The target is an acyl carrier protein from Streptomyces: MTSSAAPLTTTEGIQTWLRARVSHYVNIPVEQIRIDVRLTDYGMDSLAALTFSGEIEDEYGIEVPATMAWDHPTIVAISVLLRRRIDDAATAS

The starting binder is a nanobody, numbered sequentially along its chain: QVQLQESGGGLVQPGGSLRLSCAASGSISSLLAVGWYRQPPGKQREWVATITYLNIILYADSVKGRFAISRDNAKNTVYLQMNDLKPEDTAVYYCNADDGTDYSWGQGTQVTVSS

The two are predicted to dock like this:
Amino acid sequence: MTSSAAPLTTTEGIQTWLRARVSHYVNIPVEQIRIDVRLTDYGMDSLAALTFSGEIEDEYGIEVPATMAWDHPTIVAISVLLRRRIDDAATAS
Amino acid sequence: QVQLQESGGGLVQPGGSLRLSCAASGSISSLLAVGWYRQPPGKQREWVATITYLNIILYADSVKGRFAISRDNAKNTVYLQMNDLKPEDTAVYYCNADDGTDYSWGQGTQVTVSS
Repeated sequence: MTSSAAPLTTTEGIQTWLRARVSHYVNIPVEQIRIDVRLTDYGMDSLAALTFSGEIEDEYGIEVPATMAWDHPTIVAISVLLRRRIDDAATAS
Repeated sequence: QVQLQESGGGLVQPGGSLRLSCAASGSISSLLAVGWYRQPPGKQREWVATITYLNIILYADSVKGRFAISRDNAKNTVYLQMNDLKPEDTAVYYCNADDGTDYSWGQGTQVTVSS
């Protein structure tokens, strides 16, 4: 069994995963995806944003508002929100 | 690891106001986010408010409209203006910083809202 990377539960780890998913949706190389640029500036549309929200819920096992990517339009803002929700879910169990 | 020190807590009557300060040992402009949590007596710590380095601000529903978070990068300080305080706001308030990898926490400052 190969050792996998540590769980992506740090804010920076979440950002790495989010960059990869945004790269997929907007067809831009991941190394060009910045955490401080608005997702709509990369051409991400409303359908992609909703699909993105669903992937986040599946990956991290948490519920997020359907409006998350519209209310928090950068990877940095989304990652801070997600880290908090993941930490809250861990302490609630 | 950034070091954080809260101040500004105290005893206040219901309806009153306090402003908390969180002074940081390093530049707060290089942190991803700074925020406030609180721990009411006998309860678990709960999130209150967060400000990111892009000035995106989030509030817990219980404080929205009454509390305002802000920062002053020149003073390396984040503030929490608490207005219209209620007895249920009584808690130890903790400053929290997120540098992308680690959370850093202050020592806490007591806020007591009592008549």

The site is mostly helical. Binder Ala33, Tyr53, Leu54 and Ile56 cover a nonpolar patch made of target Val76, Ala77 and Val80. CDR3 hydrogen-bonds to target Thr11 and Glu12, while binder Tyr103 and Trp47 lie against target Arg83 and Arg84, respectively. All structures and binding outcomes here are computed, not measured.

The first variant, Leu32Phe + Leu54Phe + Ile56Val + Gly100Asn, is predicted to be harmful. It has no reliable placement on the target. The larger rings may crowd target Thr11, Asp36 and Val76, where the leucines sat, but no single replacement can be blamed.

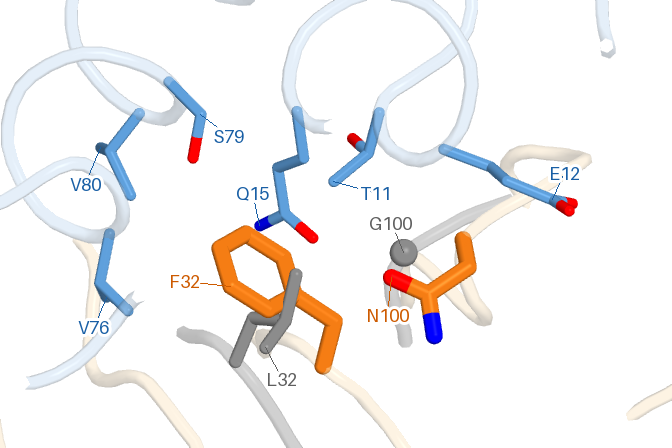
Leu32Phe and Gly100Asn near target Thr11, Glu12 and Val76, with old side chains gray, new ones orange and target residues blue. Here and below, any dashes link polar atoms that lie close in one sampled model; a bond that most other predictions lack is treated as absent in the text.

Predicted affinity falls with Ala33Val + Leu54Tyr + Leu58Asn + Gly100Asn. The original residues meet target Val80, Val76, His72 and Thr11, respectively, so much of the interface changes at once. No dependable binding mode emerges to separate the effects.

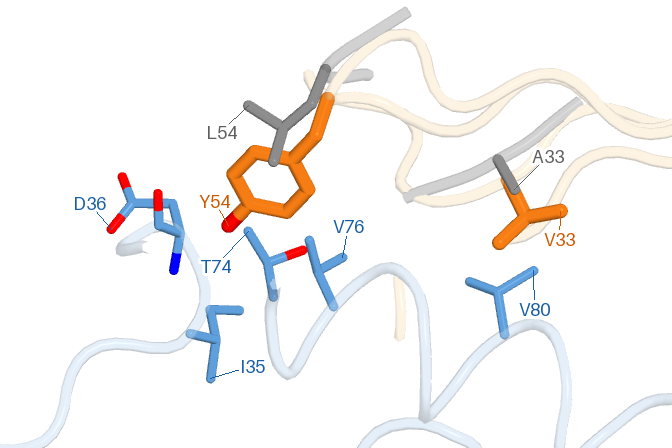
Leu54Tyr and Ala33Val, overlaid on the starting pose, near target Asp36, Val76 and Val80.

Leu58His + Gly100Gln + Thr101Ile + Tyr103Gln is expected to be a weaker binder than the start. Its position is uncertain. Three replacements fall in CDR3, where they could disturb the hold on target Thr11, Glu12 and Arg83.

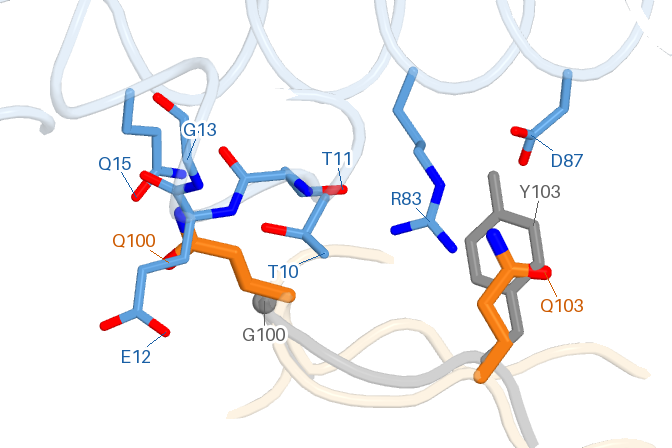
Gly100Gln and Tyr103Gln, overlaid on the starting pose, near target Thr11, Glu12 and Arg83.

Thr101Ile alone is predicted to be harmful, so the starting design remains the current lead. Threonine hydrogen-bonds to target Glu12, and isoleucine lacks its hydroxyl. That bond may matter in this background, though the variant cannot be placed well enough to tell.

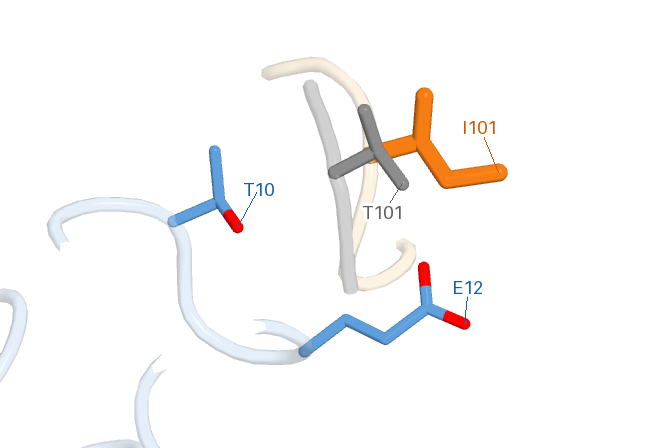
Thr101Ile, overlaid on the starting pose, beside target Thr10 and Glu12.

With Ile56Glu in CDR2, predicted affinity rises sharply. Glutamate keeps isoleucine's contact with target Ala77 and also rests against target Thr74, forming a hydrogen bond there. Binder Thr52 gains contact with target Val76. This edge of the nonpolar patch seems to suit a side chain with a carbon stem and a polar tip. The variant becomes the current lead.

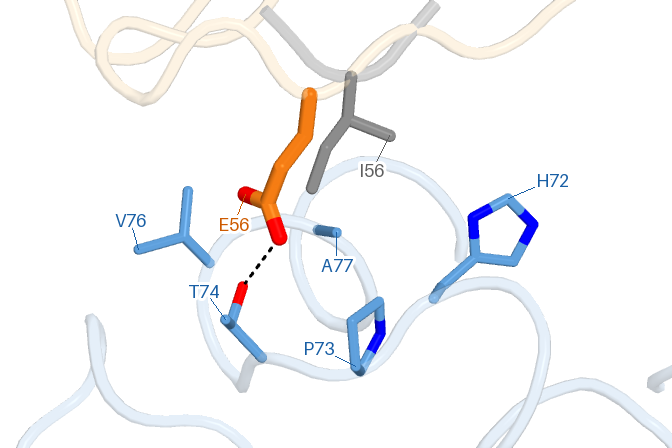
Ile56Glu with target Thr74, Val76 and Ala77.

Added to that lead, Leu32Ile + Ala33Asn + Asp98Asn + Tyr103Arg is predicted to be very harmful. No clear pose results. Plausible costs include a polar amide facing target Val80 and a positive charge facing target Arg83.

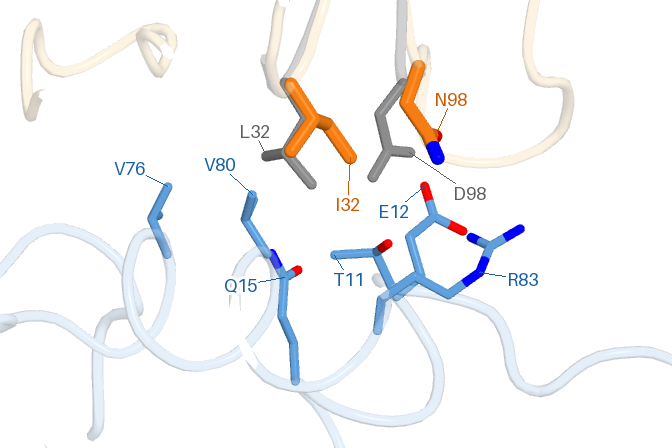
Leu32Ile and Asp98Asn, overlaid on the earlier pose, near target Thr11, Val80 and Arg83.

Tyr103Ser is expected to give a much weaker binder. The tyrosine lies against target Arg83, and the serine variant finds no settled position. An aromatic ring offers arginine a broad, flat surface that serine is probably too small to replace.

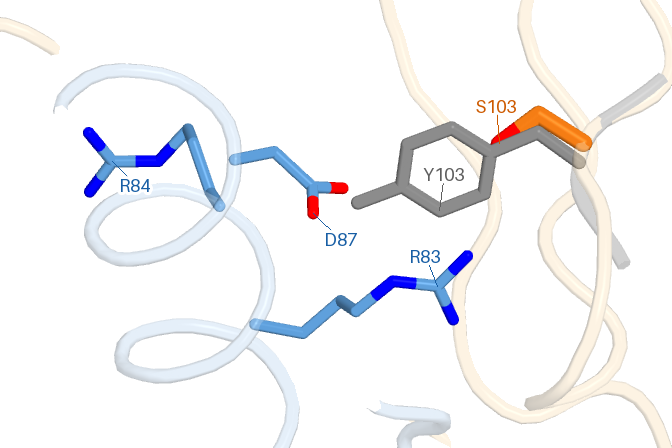
Tyr103Ser, overlaid on the earlier pose, near target Arg83, Arg84 and Asp87.

For Leu32Ile + Tyr53Phe + Leu54Trp + Gly100Lys, predicted affinity falls steeply. Binder Trp54 adds contact with target Ile35 and a hydrogen bond to target Asp36, and binder Lys100 keeps the backbone bonds to target Thr11 and Glu12. However, binder residue 53 loses target Val76, and binder Thr50 takes over from Ala33 against target Val80. These mixed changes do not explain so large a drop.

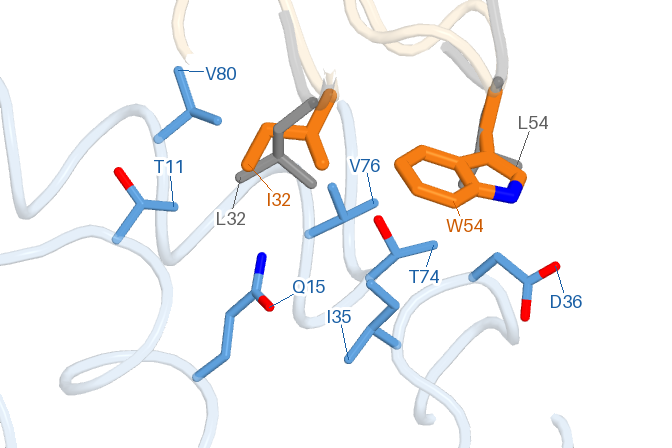
Leu54Trp and Leu32Ile with target Thr11, Ile35, Asp36 and Val76.

Leu32Ile by itself is predicted to be harmless but no improvement, and the current lead stands. This CDR1 residue trades packing against target Thr11 for glancing contact with target Thr11, Gln15, Val76 and Val80. Binder Asp98 gains a salt bridge to target Arg83, which may offset the looser fit.

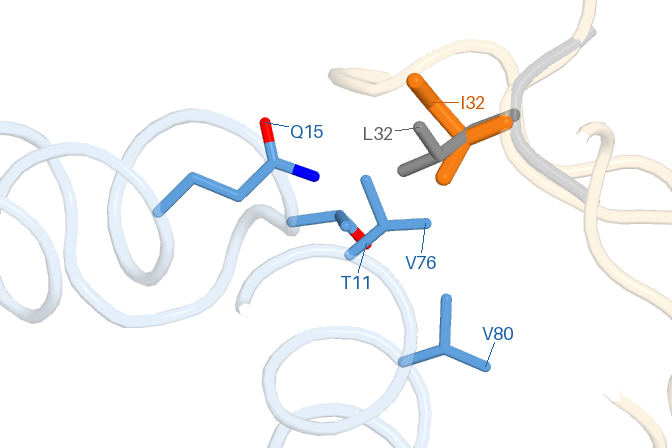
Leu32Ile among target Thr11, Gln15, Val76 and Val80.

Leu32Asp sends predicted affinity far down. Leucine's contact with target Thr11 gives way to an unresolved complex. Since isoleucine is tolerated, the likely problem is the cost of stripping water from a carboxylate beside the target's valines.

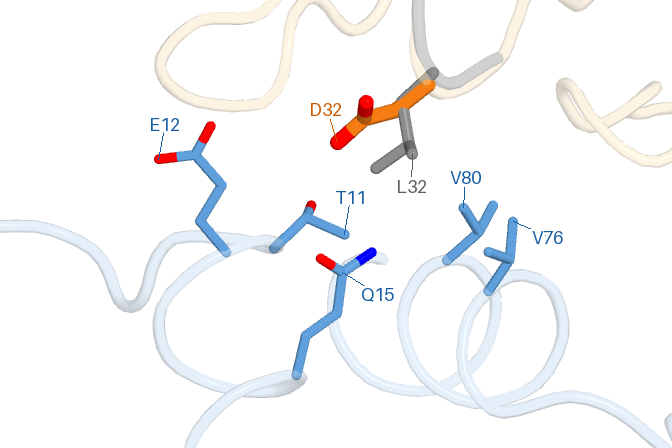
Leu32Asp, overlaid on the earlier pose, near target Thr11, Val76 and Val80.

Ala33Gly + Gly100His + Thr101Val + Tyr103Phe is expected to bind far more weakly. It removes the methyl group facing target Val80, adds bulk beside target Thr11 and Glu12, and deletes two CDR3 hydroxyls. Without a trustworthy pose, the cause stays open.

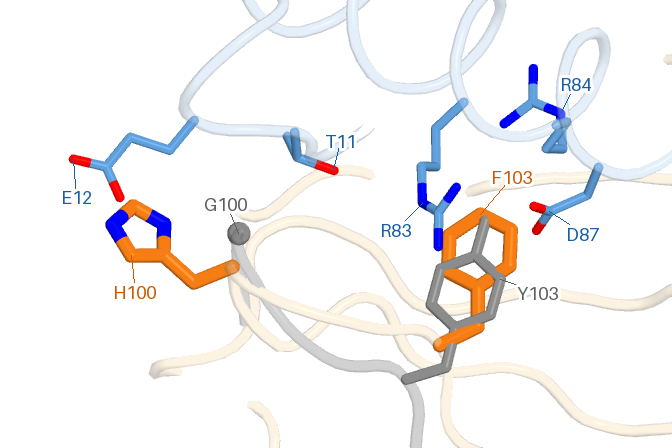
Gly100His and Tyr103Phe with target Thr11, Glu12, Arg83 and Asp87.

Leu32Ile + Asn55Gly + Ile57Lys + Thr101Ile is predicted to be helpful, and all four replacements join Glu56 in the current lead. Binder Ile101 rests against target Glu12 and makes a backbone hydrogen bond to target Arg83. Binder Ile32 and Lys57 only graze the target, and Gly55 makes no lasting contact. In the framework, Tyr37 gains a hydrogen bond to target Asp87, while Gln44 and Trp47 reach target Thr91 and Leu81.

Thr101Ile was predicted to hurt the starting design, but in the Glu56 background the threonine had already lost its bond to target Glu12, so there may have been less to give up. The gain still belongs to the group as a whole.

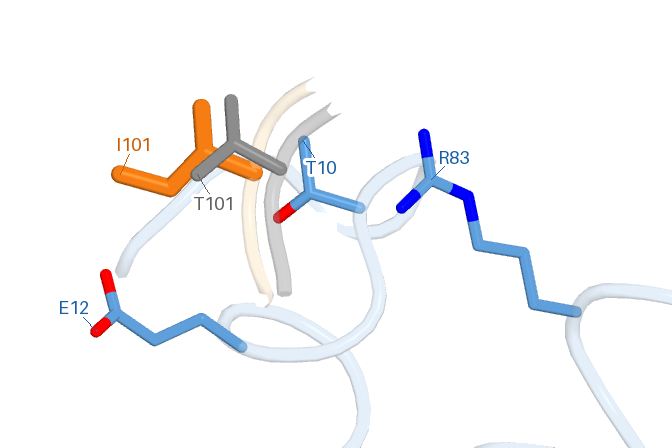
Thr101Ile with target Thr10, Glu12 and Arg83.

Against the new lead, Tyr53His + Leu54Thr + Asn96Trp + Asp98Gln shows a large fall in predicted affinity. Its placement is unclear. Glutamine cannot reproduce the salt bridges from binder Asp98 to target Arg83 and Arg84, and the more polar CDR2 residues may cover target Val76 poorly.

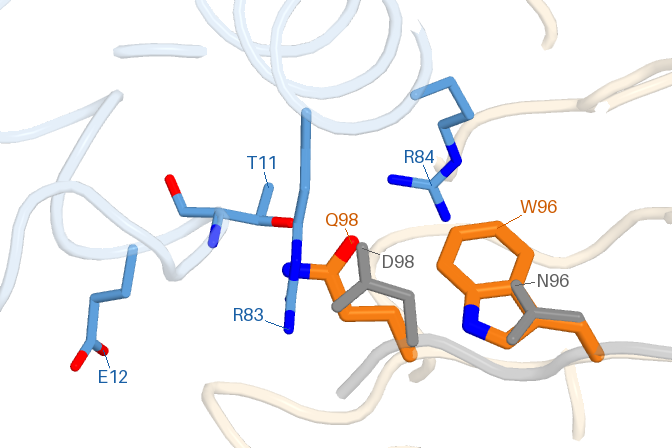
Asp98Gln and Asn96Trp, overlaid on the earlier pose, near target Thr11, Arg83 and Arg84.

Tyr103Trp is predicted to be severely harmful. Tyrosine fits against target Arg83, Arg84 and Asp87 and hydrogen-bonds to the last. With tryptophan the binder shifts, the ring lands on target Pro73 and Ala77, and the recently gained framework contacts disappear. The larger ring apparently cannot use the same niche.

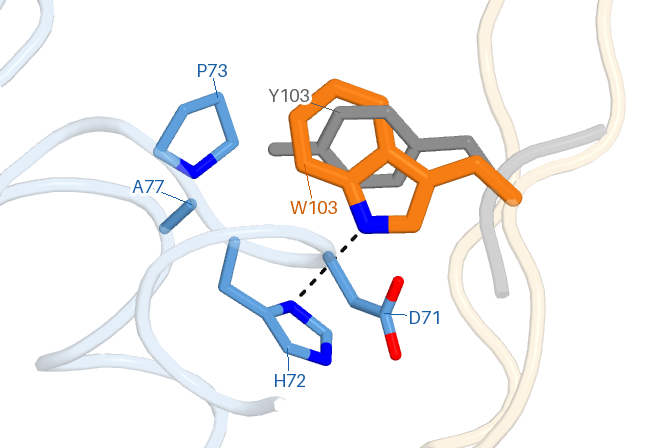
Tyr103Trp near target Pro73 and Ala77, with the earlier binder overlaid on the new pose.

Predicted affinity also drops heavily with Tyr103Glu. Glutamate forms a salt bridge to target Arg83 but sits close to the like-charged target Asp87. Binder Trp47 loses its contacts with target Leu81 and Asp88, and binder Asp61 loses a salt bridge to target Arg85. Repulsion and the missing ring probably outweigh the new ion pair.

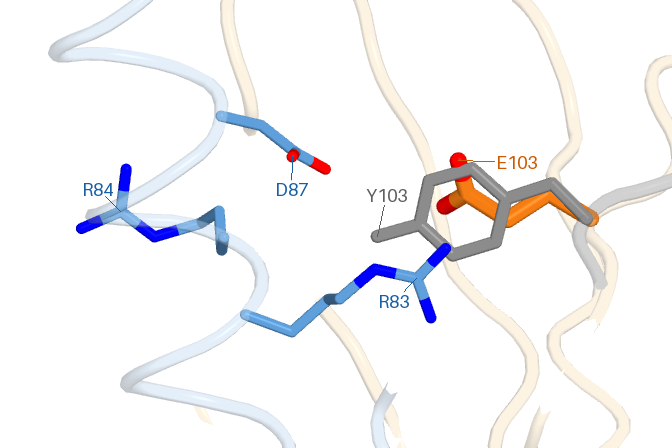
Tyr103Glu with target Arg83, Arg84 and Asp87.

Ile32Thr + Leu54Lys + Lys57Asn + Asp98Asn is expected to be a far weaker binder. It docks differently: binder Thr32 hydrogen-bonds to target Arg84, and binder residue 54 leaves target Asp36 and Val76 to pair with target Asp87. Binder Asn98 merely brushes target Val80. The new polar contacts seem a poor exchange for the aspartate's salt bridges and the original packing.

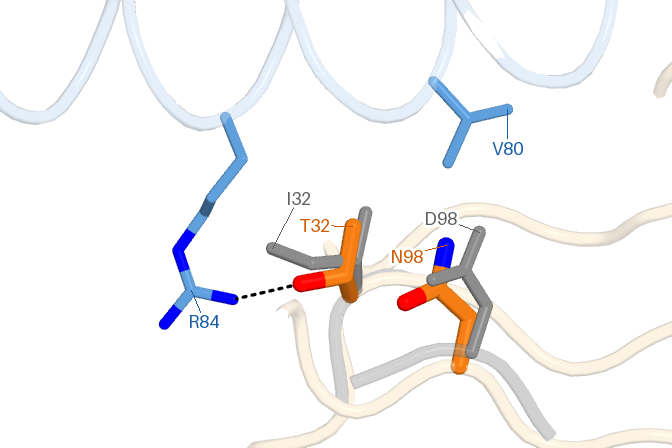
Ile32Thr and Asp98Asn near target Val80 and Arg84, with the earlier binder overlaid on the new pose.

Lys57Arg leaves predicted affinity about level and is not carried forward. Lysine only skims target His72, and arginine has no consistent partner, as one would expect of a peripheral position.

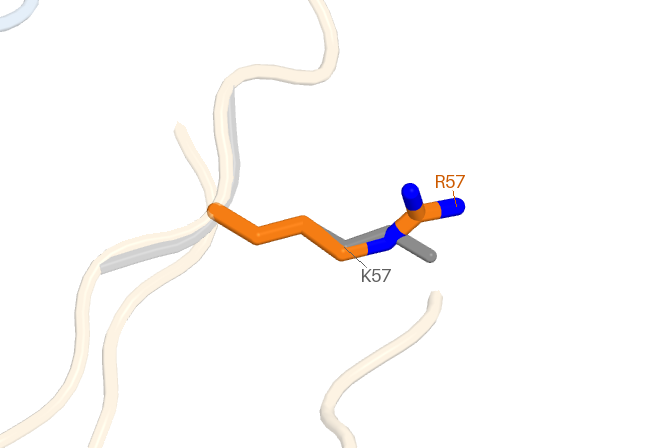
Lys57Arg, with no target residue near enough to be drawn.

Gly100Arg is predicted to be strongly harmful. Glycine pairs its backbone with that of target Thr11 and Glu12, whereas the arginine variant has no well-defined pose. Lysine kept those bonds earlier, so a side chain is not strictly excluded. Loop strain or added positive charge near target Arg83 may be the cost.

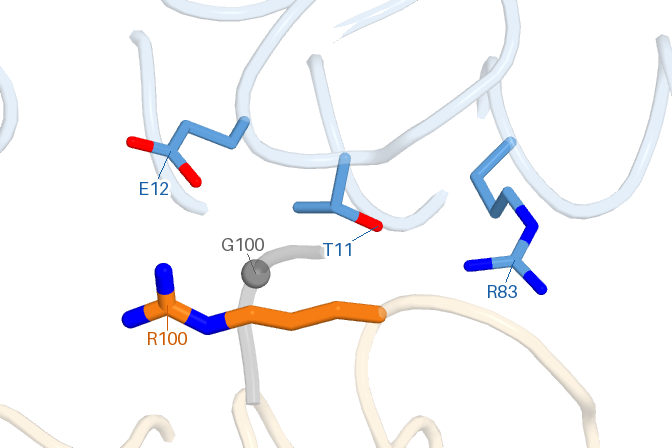
Gly100Arg with target Thr11, Glu12 and Arg83.

The best design overall is Leu32Ile + Asn55Gly + Ile56Glu + Ile57Lys + Thr101Ile, which has a confidently modelled interface and is expected to bind far more strongly than the start: QVQLQESGGGLVQPGGSLRLSCAASGSISSLIAVGWYRQPPGKQREWVATITYLGEKLYADSVKGRFAISRDNAKNTVYLQMNDLKPEDTAVYYCNADDGIDYSWGQGTQVTVSS

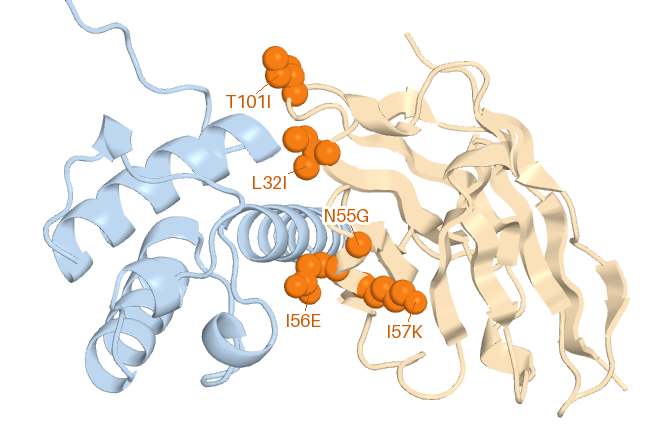
The whole final complex, with the target pale blue, the binder pale orange and side chains that differ from the start as orange spheres.

The predictions favor a binder that covers target Val76 and Val80 with largely nonpolar surfaces, here from Ala33, Thr50, Thr52, Tyr53, Leu54 and Leu58. Binder position 32 accepts leucine or isoleucine but not aspartate. Glutamate at binder position 56 is the clearest single gain, although the final model retains only its contact with target Ala77.

In CDR3, they favor tyrosine at 103, whose ring and hydroxyl suit target Arg83, Arg84 and Asp87; serine, tryptophan and glutamate all fare much worse. They also favor glycine at 100 beside target Thr11 and Glu12, and aspartate at 98 facing the two arginines, though the latter is never replaced alone. Isoleucine at 101 depends on its background. Framework Tyr37, Gln44, Trp47 and Asp61 extend the interface along the target helix from Leu81 to Thr91. The changes to avoid are added bulk at binder position 100, an acid beside target Asp87, and replacements that pull the nanobody out of this pose.